Variants of a minibinder against YkvR

The target is YkvR, an uncharacterized protein from Bacillus subtilis.

Target sequence: MKTLRLNNVTLEMAAYQEESEPKRKIAFTLNVTSETYHDIAVLLYEKTFNVEVPERDLAFRGEMTNYSTSLTNLYEPGAVSEFYIEITEIDKNADS

Starting binder: SYLVHAFINIMFQFFPKFKGPPSEPYLEEFRRELREVLRRMSPEAGRKLLRVVRRMKRKKGLDESGRILIRIAEDLVEEFLGQN

Modelled complex:
Amino acid sequence: MKTLRLNNVTLEMAAYQEESEPKRKIAFTLNVTSETYHDIAVLLYEKTFNVEVPERDLAFRGEMTNYSTSLTNLYEPGAVSEFYIEITEIDKNADS
Amino acid sequence: SYLVHAFINIMFQFFPKFKGPPSEPYLEEFRRELREVLRRMSPEAGRKLLRVVRRMKRKKGLDESGRILIRIAEDLVEEFLGQN
Repeated sequence: MKTLRLNNVTLEMAAYQEESEPKRKIAFTLNVTSETYHDIAVLLYEKTFNVEVPERDLAFRGEMTNYSTSLTNLYEPGAVSEFYIEITEIDKNADS
Repeated sequence: SYLVHAFINIMFQFFPKFKGPPSEPYLEEFRRELREVLRRMSPEAGRKLLRVVRRMKRKKGLDESGRILIRIAEDLVEEFLGQN
């Protein structure tokens, strides 16, 4: 189980993939309940994030480039839903 | 309710992936998608949804495009609740 930090909010990822070319990108899944869903949704709507994955010694500034949820788990009280998110490193042309 | 989650999912589907203000056709499609979910929603779910949208509205890190989308979402939920 891997820990994720987005803008200093600590989250536990259920699944994790990373790519380094051509840009750093992480794709991950969060398990959310009806009790945590709204807090996570509010966090993710901030567009850009300071991303840290300590177990991978990974840190970068990124933007959310993909998002989806499982709707099939939402009609049961107390059900766990999955948020799937992709965050891609923000590319800067600092040399210009 | 899954309809609250469906509404919020649409808000993320329309989340701007580029800089600049959203076009009017883009916003009209956004409104149409949100209205379709609201048509099936209970007033109780609508009140819960309004609380979430208002929390999003209060975040200080939002850019102008995000504020526009949230304002539209809030207005539509308030309109729905005023009718029911």

Every structure and binding change described here is a computer's prediction, and none is an experimental observation.

1. We begin with leucine in place of the binder's Phe12 and valine in place of Pro16, a variant predicted to bind more strongly than its parent, the starting design. Leu12 keeps the ring's contacts with target Ala41, Leu44, Tyr45 and Tyr67. Proline only grazes target Lys47, whereas valine reaches Met64, Thr65 and Asn66. That added packing may help, though we can't separate the mutations. This variant becomes the parent.

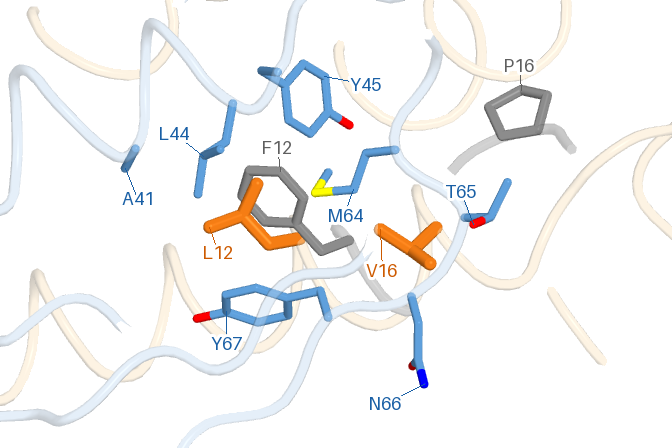
Leucine in place of Phe12 and valine in place of Pro16 near target Tyr45, Met64 and Tyr67, with old side chains gray, new ones orange and the target's blue. Throughout, dashed lines are the polar contacts of just the one model drawn; only those that persist from model to model count as bonds in the text.

2. Glutamate in place of Lys48 and alanine in place of Ile70 on the binder: predicted binding goes far up. Lys48 has no steady partner, while Glu48 rests on target His38. Ala70 still touches target Tyr45, and its backbone now hydrogen bonds to it. Perhaps the smaller residue lets the tyrosine approach, or the histidine prefers an acidic neighbor. We carry both forward.

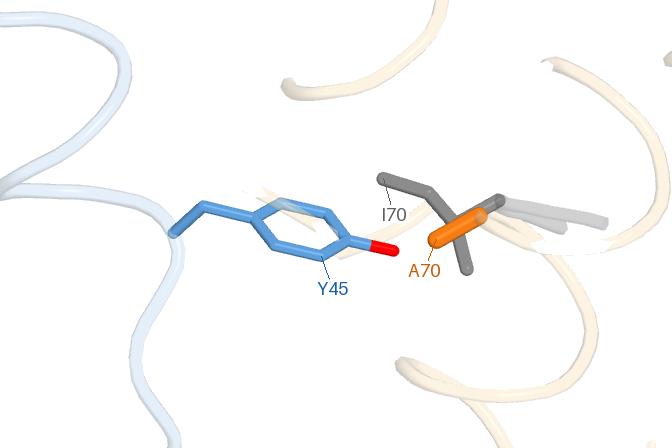
Alanine in place of Ile70, beside target Tyr45.

3. With leucine in place of Ile8 and isoleucine in place of Leu12, the binder's expected affinity is essentially unaltered. Leu8 keeps target Tyr37 and adds Ala41, while Ile12 holds target Ala41 and Tyr67 but releases Leu44 and Tyr45. Gains and losses may cancel, and the parent stays.

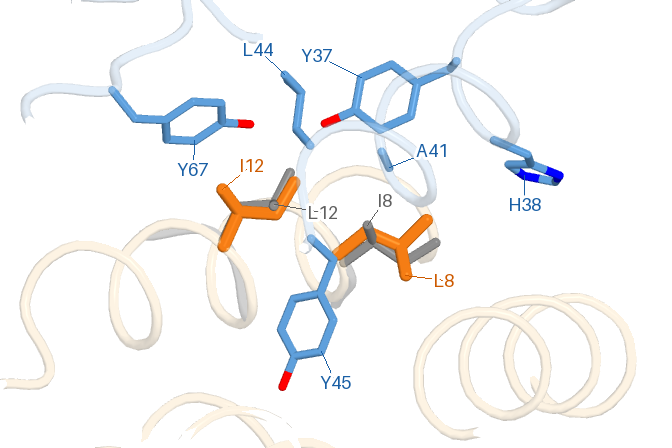
Leucine in place of Ile8 and isoleucine in place of Leu12, with target Tyr37, Ala41 and Tyr45.

4. The variant with methionine in place of Asn9 and threonine in place of Gln13 will presumably bind far more weakly than the parent. Methionine finds target Thr69, Leu71 and Phe83 but gives up the hydrogen bond to Tyr67, and threonine, shorter than glutamine, scarcely reaches that same tyrosine. Hydrophobic contact apparently cannot make up for loosening Tyr67. We keep neither.

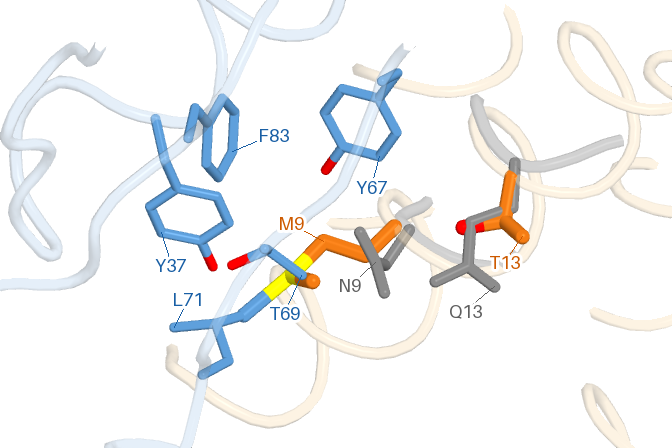
Methionine in place of Asn9 and threonine in place of Gln13, near target Tyr67, Thr69 and Leu71.

5. Tyrosine in place of Gly61 and aspartate in place of Leu62 on the binder: modelled binding goes down. Tyr61 takes up contact with target Tyr45, but Asp62 leaves that ring and merely brushes target Thr48. The loop may miss its hydrophobic leucine, its flexible glycine, or both. The parent stands.

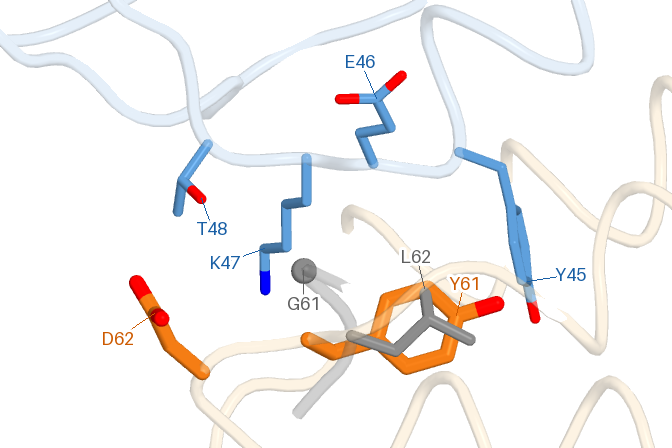
Tyrosine in place of Gly61 and aspartate in place of Leu62, along target Tyr45 through Thr48.

6. For tryptophan in place of the binder's His5, computed affinity is about unchanged. The larger ring keeps target Tyr37 and Leu74, loses Tyr75, and spreads onto Val32, Thr69, Ser81 and Phe83. The backbone hydrogen bond to Tyr37 survives. The extra contact brings no evident benefit, so histidine stays.

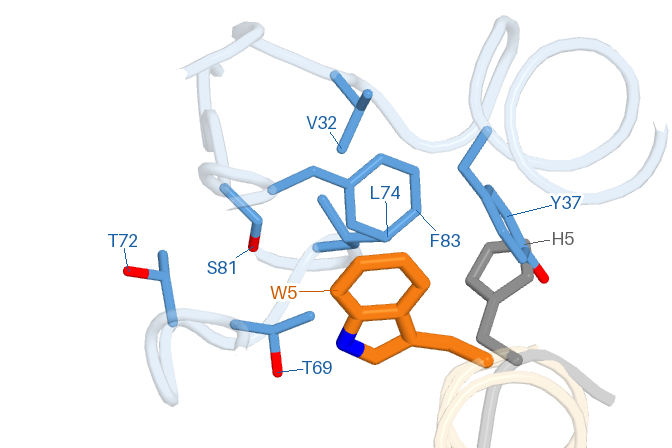
Tryptophan in place of His5, among target Tyr37, Leu74 and Phe83.

7. The variant with serine in place of Asp63 is expected to bind more weakly than the parent. Aspartate lies against target Lys47, whereas serine makes no lasting contact. The likely cost is the negative charge beside that lysine, and we retain aspartate.

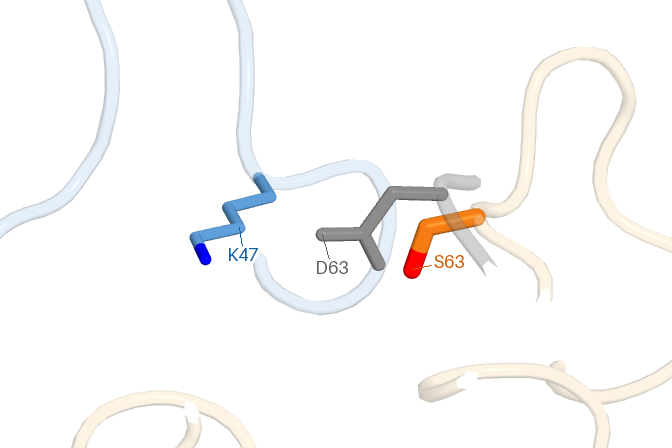
Serine in place of Asp63, with target Lys47.

8. Asparagine in place of His5 and proline in place of Phe15 on the binder: predicted binding is roughly flat. Asn5 preserves the backbone bond to target Tyr37 and trades Leu74 and Tyr75 for a hydrogen bond to His38. Phe15 lies on target Tyr45 and Glu46, while proline only skims Tyr45 and Lys47. These changes may offset each other or simply matter little. Neither is kept.

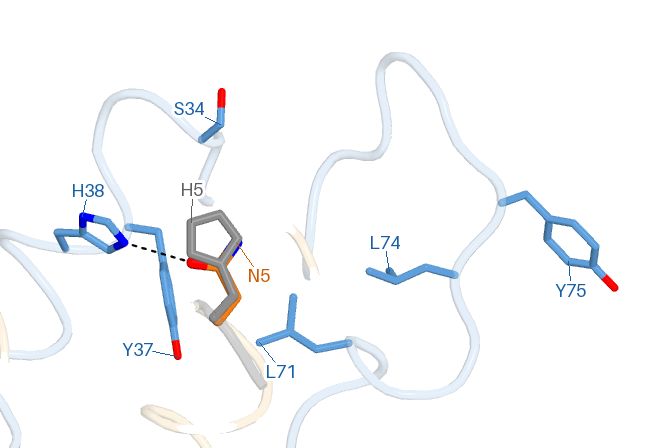
Asparagine in place of His5, near target Tyr37, His38 and Leu74.

9. With histidine in place of Glu48 and leucine in place of Lys59, the binder's modelled affinity is compromised. His48 all but loses target His38. Leu59 packs against target Val42, Tyr45 and Glu46, but cannot make lysine's salt bridge to Glu46 or its hydrogen bonds to the Val42 and Leu43 backbone. Either mutation could be responsible, and we drop both.

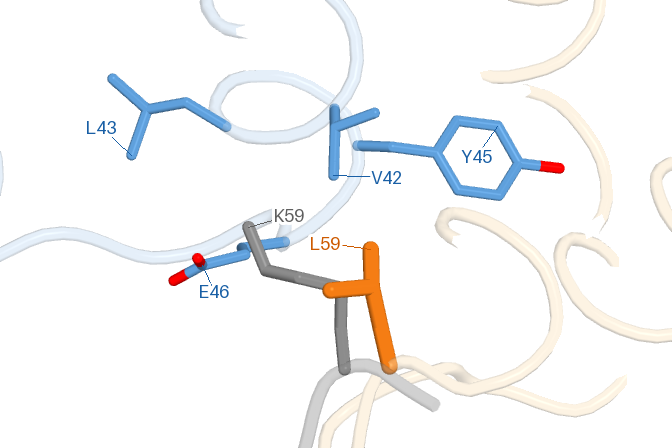
Leucine in place of Lys59, beside target Val42, Leu43, Tyr45 and Glu46.

10. The variant with glutamine in place of His5 and alanine in place of Phe15 will presumably bind on par with the parent. Gln5 keeps histidine's partners and adds hydrogen bonds to the backbone of target Thr72 and Leu74. Ala15 still meets target Tyr45, and its backbone bonds to Lys47. Meanwhile binder Lys59 loses its bonds to the target backbone, possibly evening things out. The parent remains.

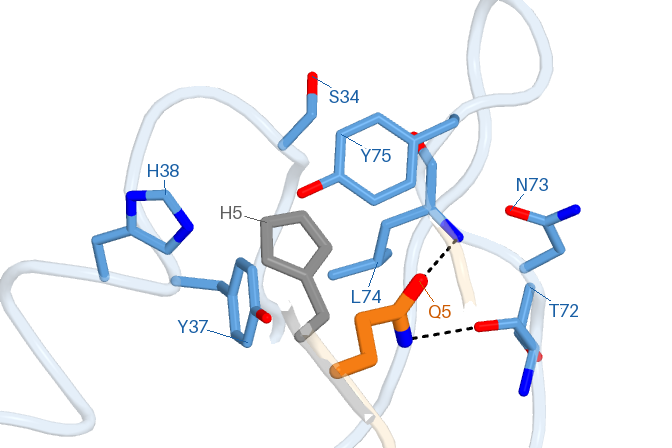
Glutamine in place of His5, with target Tyr37, Thr72, Leu74 and Tyr75.

11. Leucine in place of Phe15 on the binder: computed binding is slightly up. Leucine stays on target Tyr45, shifts from Glu46 to Lys47, and bonds to that lysine through its backbone. Binder Met11 also gains target Tyr45, and binder Met56 gains target Ala41. A smaller hydrophobic side chain may let this patch settle more snugly. This becomes the parent.

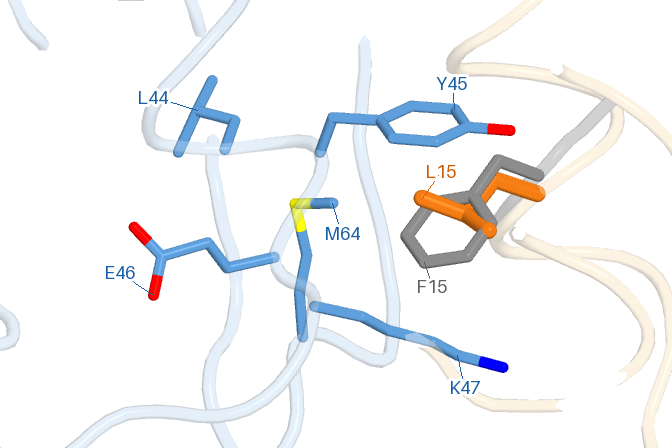
Leucine in place of Phe15, near target Tyr45, Glu46 and Lys47.

12. With aspartate in place of both Met11 and Lys59, the binder's predicted affinity is severely compromised. The variant cannot be placed reliably, so we can reason only from the parent. There, Met11 covers target Tyr45 and Lys59 pairs with target Glu46. Aspartates would plausibly bury a charge against the ring and repel the glutamate. We discard both.

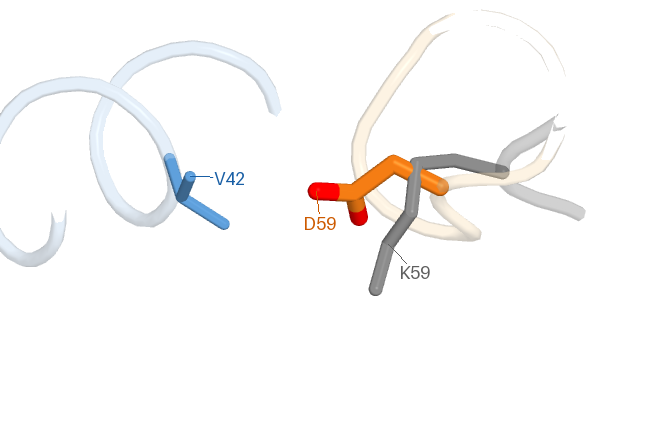
Aspartate in place of Lys59 near target Val42, with the parent overlaid on the variant's pose.

13. The variant with leucine in place of Ser1 and phenylalanine in place of Met56 is predicted to bind far more weakly. Leu1 exchanges a faint touch on target Tyr75 for Pro77, and Phe56 meets target Ala41, Val42 and Tyr45 just as methionine does. These contacts don't explain so large a drop, although a rigid ring might fit poorly here. The parent is unchanged.

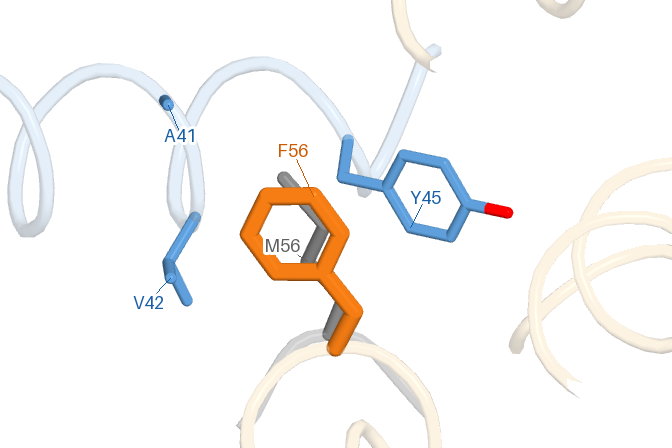
Phenylalanine in place of Met56, against target Ala41, Val42 and Tyr45.

14. Leucine in place of Ile8 and alanine in place of Ser65 on the binder: expected binding is about level. Leucine rests on target Tyr37 as isoleucine does. Serine has no stable partner, and alanine hardly reaches target Tyr45. Little changes at either site, and we keep the parent.

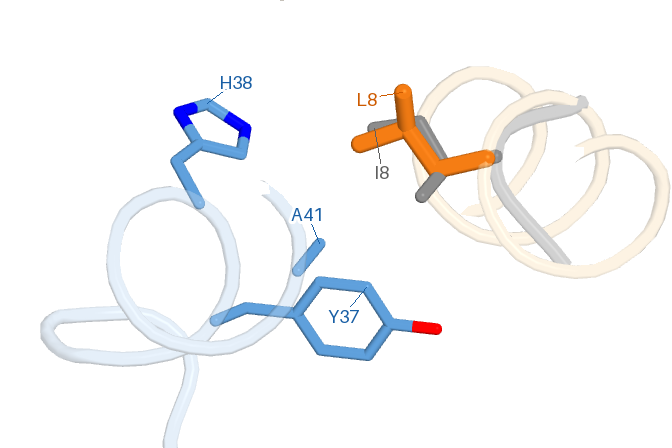
Leucine in place of Ile8, beside target Tyr37, His38 and Ala41.

15. For glutamine in place of Ser1 and valine in place of His5, the binder's computed affinity is reduced. Gln1 settles on target Tyr75. Val5 touches target Tyr37, Leu71 and Leu74 but lacks the backbone hydrogen bond to Tyr37 that every other residue tried here retains. That loss is a reasonable suspect, though the mutation isn't tested alone. We adopt neither.

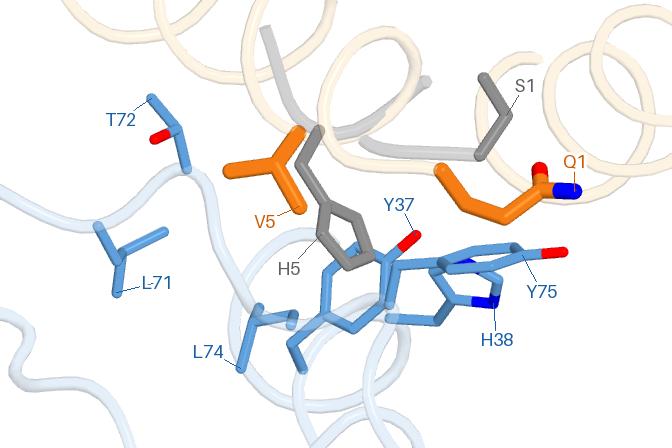
Glutamine in place of Ser1 and valine in place of His5, near target Tyr37, Leu74 and Tyr75.

The best design overall is variant 11, which carries Leu12, Leu15, Val16, Glu48 and Ala70 and is predicted to bind far better than the start.

Its sequence: SYLVHAFINIMLQFLVKFKGPPSEPYLEEFRRELREVLRRMSPEAGRELLRVVRRMKRKKGLDESGRILARIAEDLVEEFLGQN

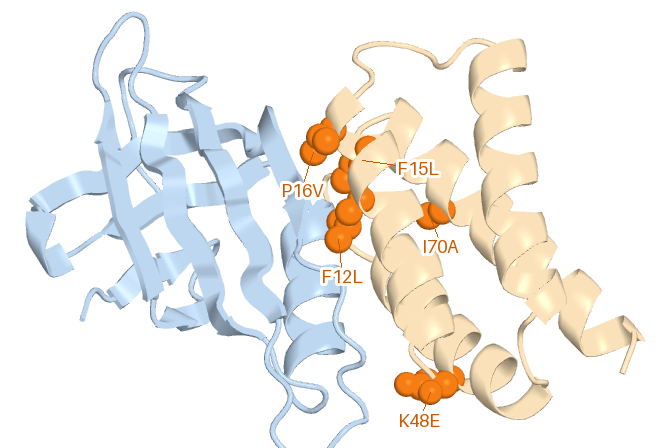
The final complex, with the target pale blue, the binder pale orange and side chains that differ from the start as orange spheres.

So what does YkvR want? Around its Tyr45, the predictions favor moderately sized hydrophobic side chains: binder Met11, Leu12, Leu15, Met56 and Leu62, with a small alanine at 70. Target Tyr67 is best served by a hydrogen bond from binder Asn9 and packing from Gln13 and Val16. Target Tyr37 takes isoleucine or leucine at binder position 8, and histidine, tryptophan, asparagine or glutamine at position 5, all four preserving the backbone hydrogen bond.

The predictions also favor matched polar partners: binder Lys59 with target Glu46, binder Asp63 with target Lys47, and binder Glu48 with target His38. Binder Arg55 pairs with target Asp39, though no variant tests it.

They argue against removing the charge at binder position 63. Less certainly, because the mutations come in pairs, they disfavor hydrophobic replacements at 9 and 59, aspartate at 11, 59 or 62, valine at 5 and phenylalanine at 56. Touching more of the target does not by itself improve predicted binding.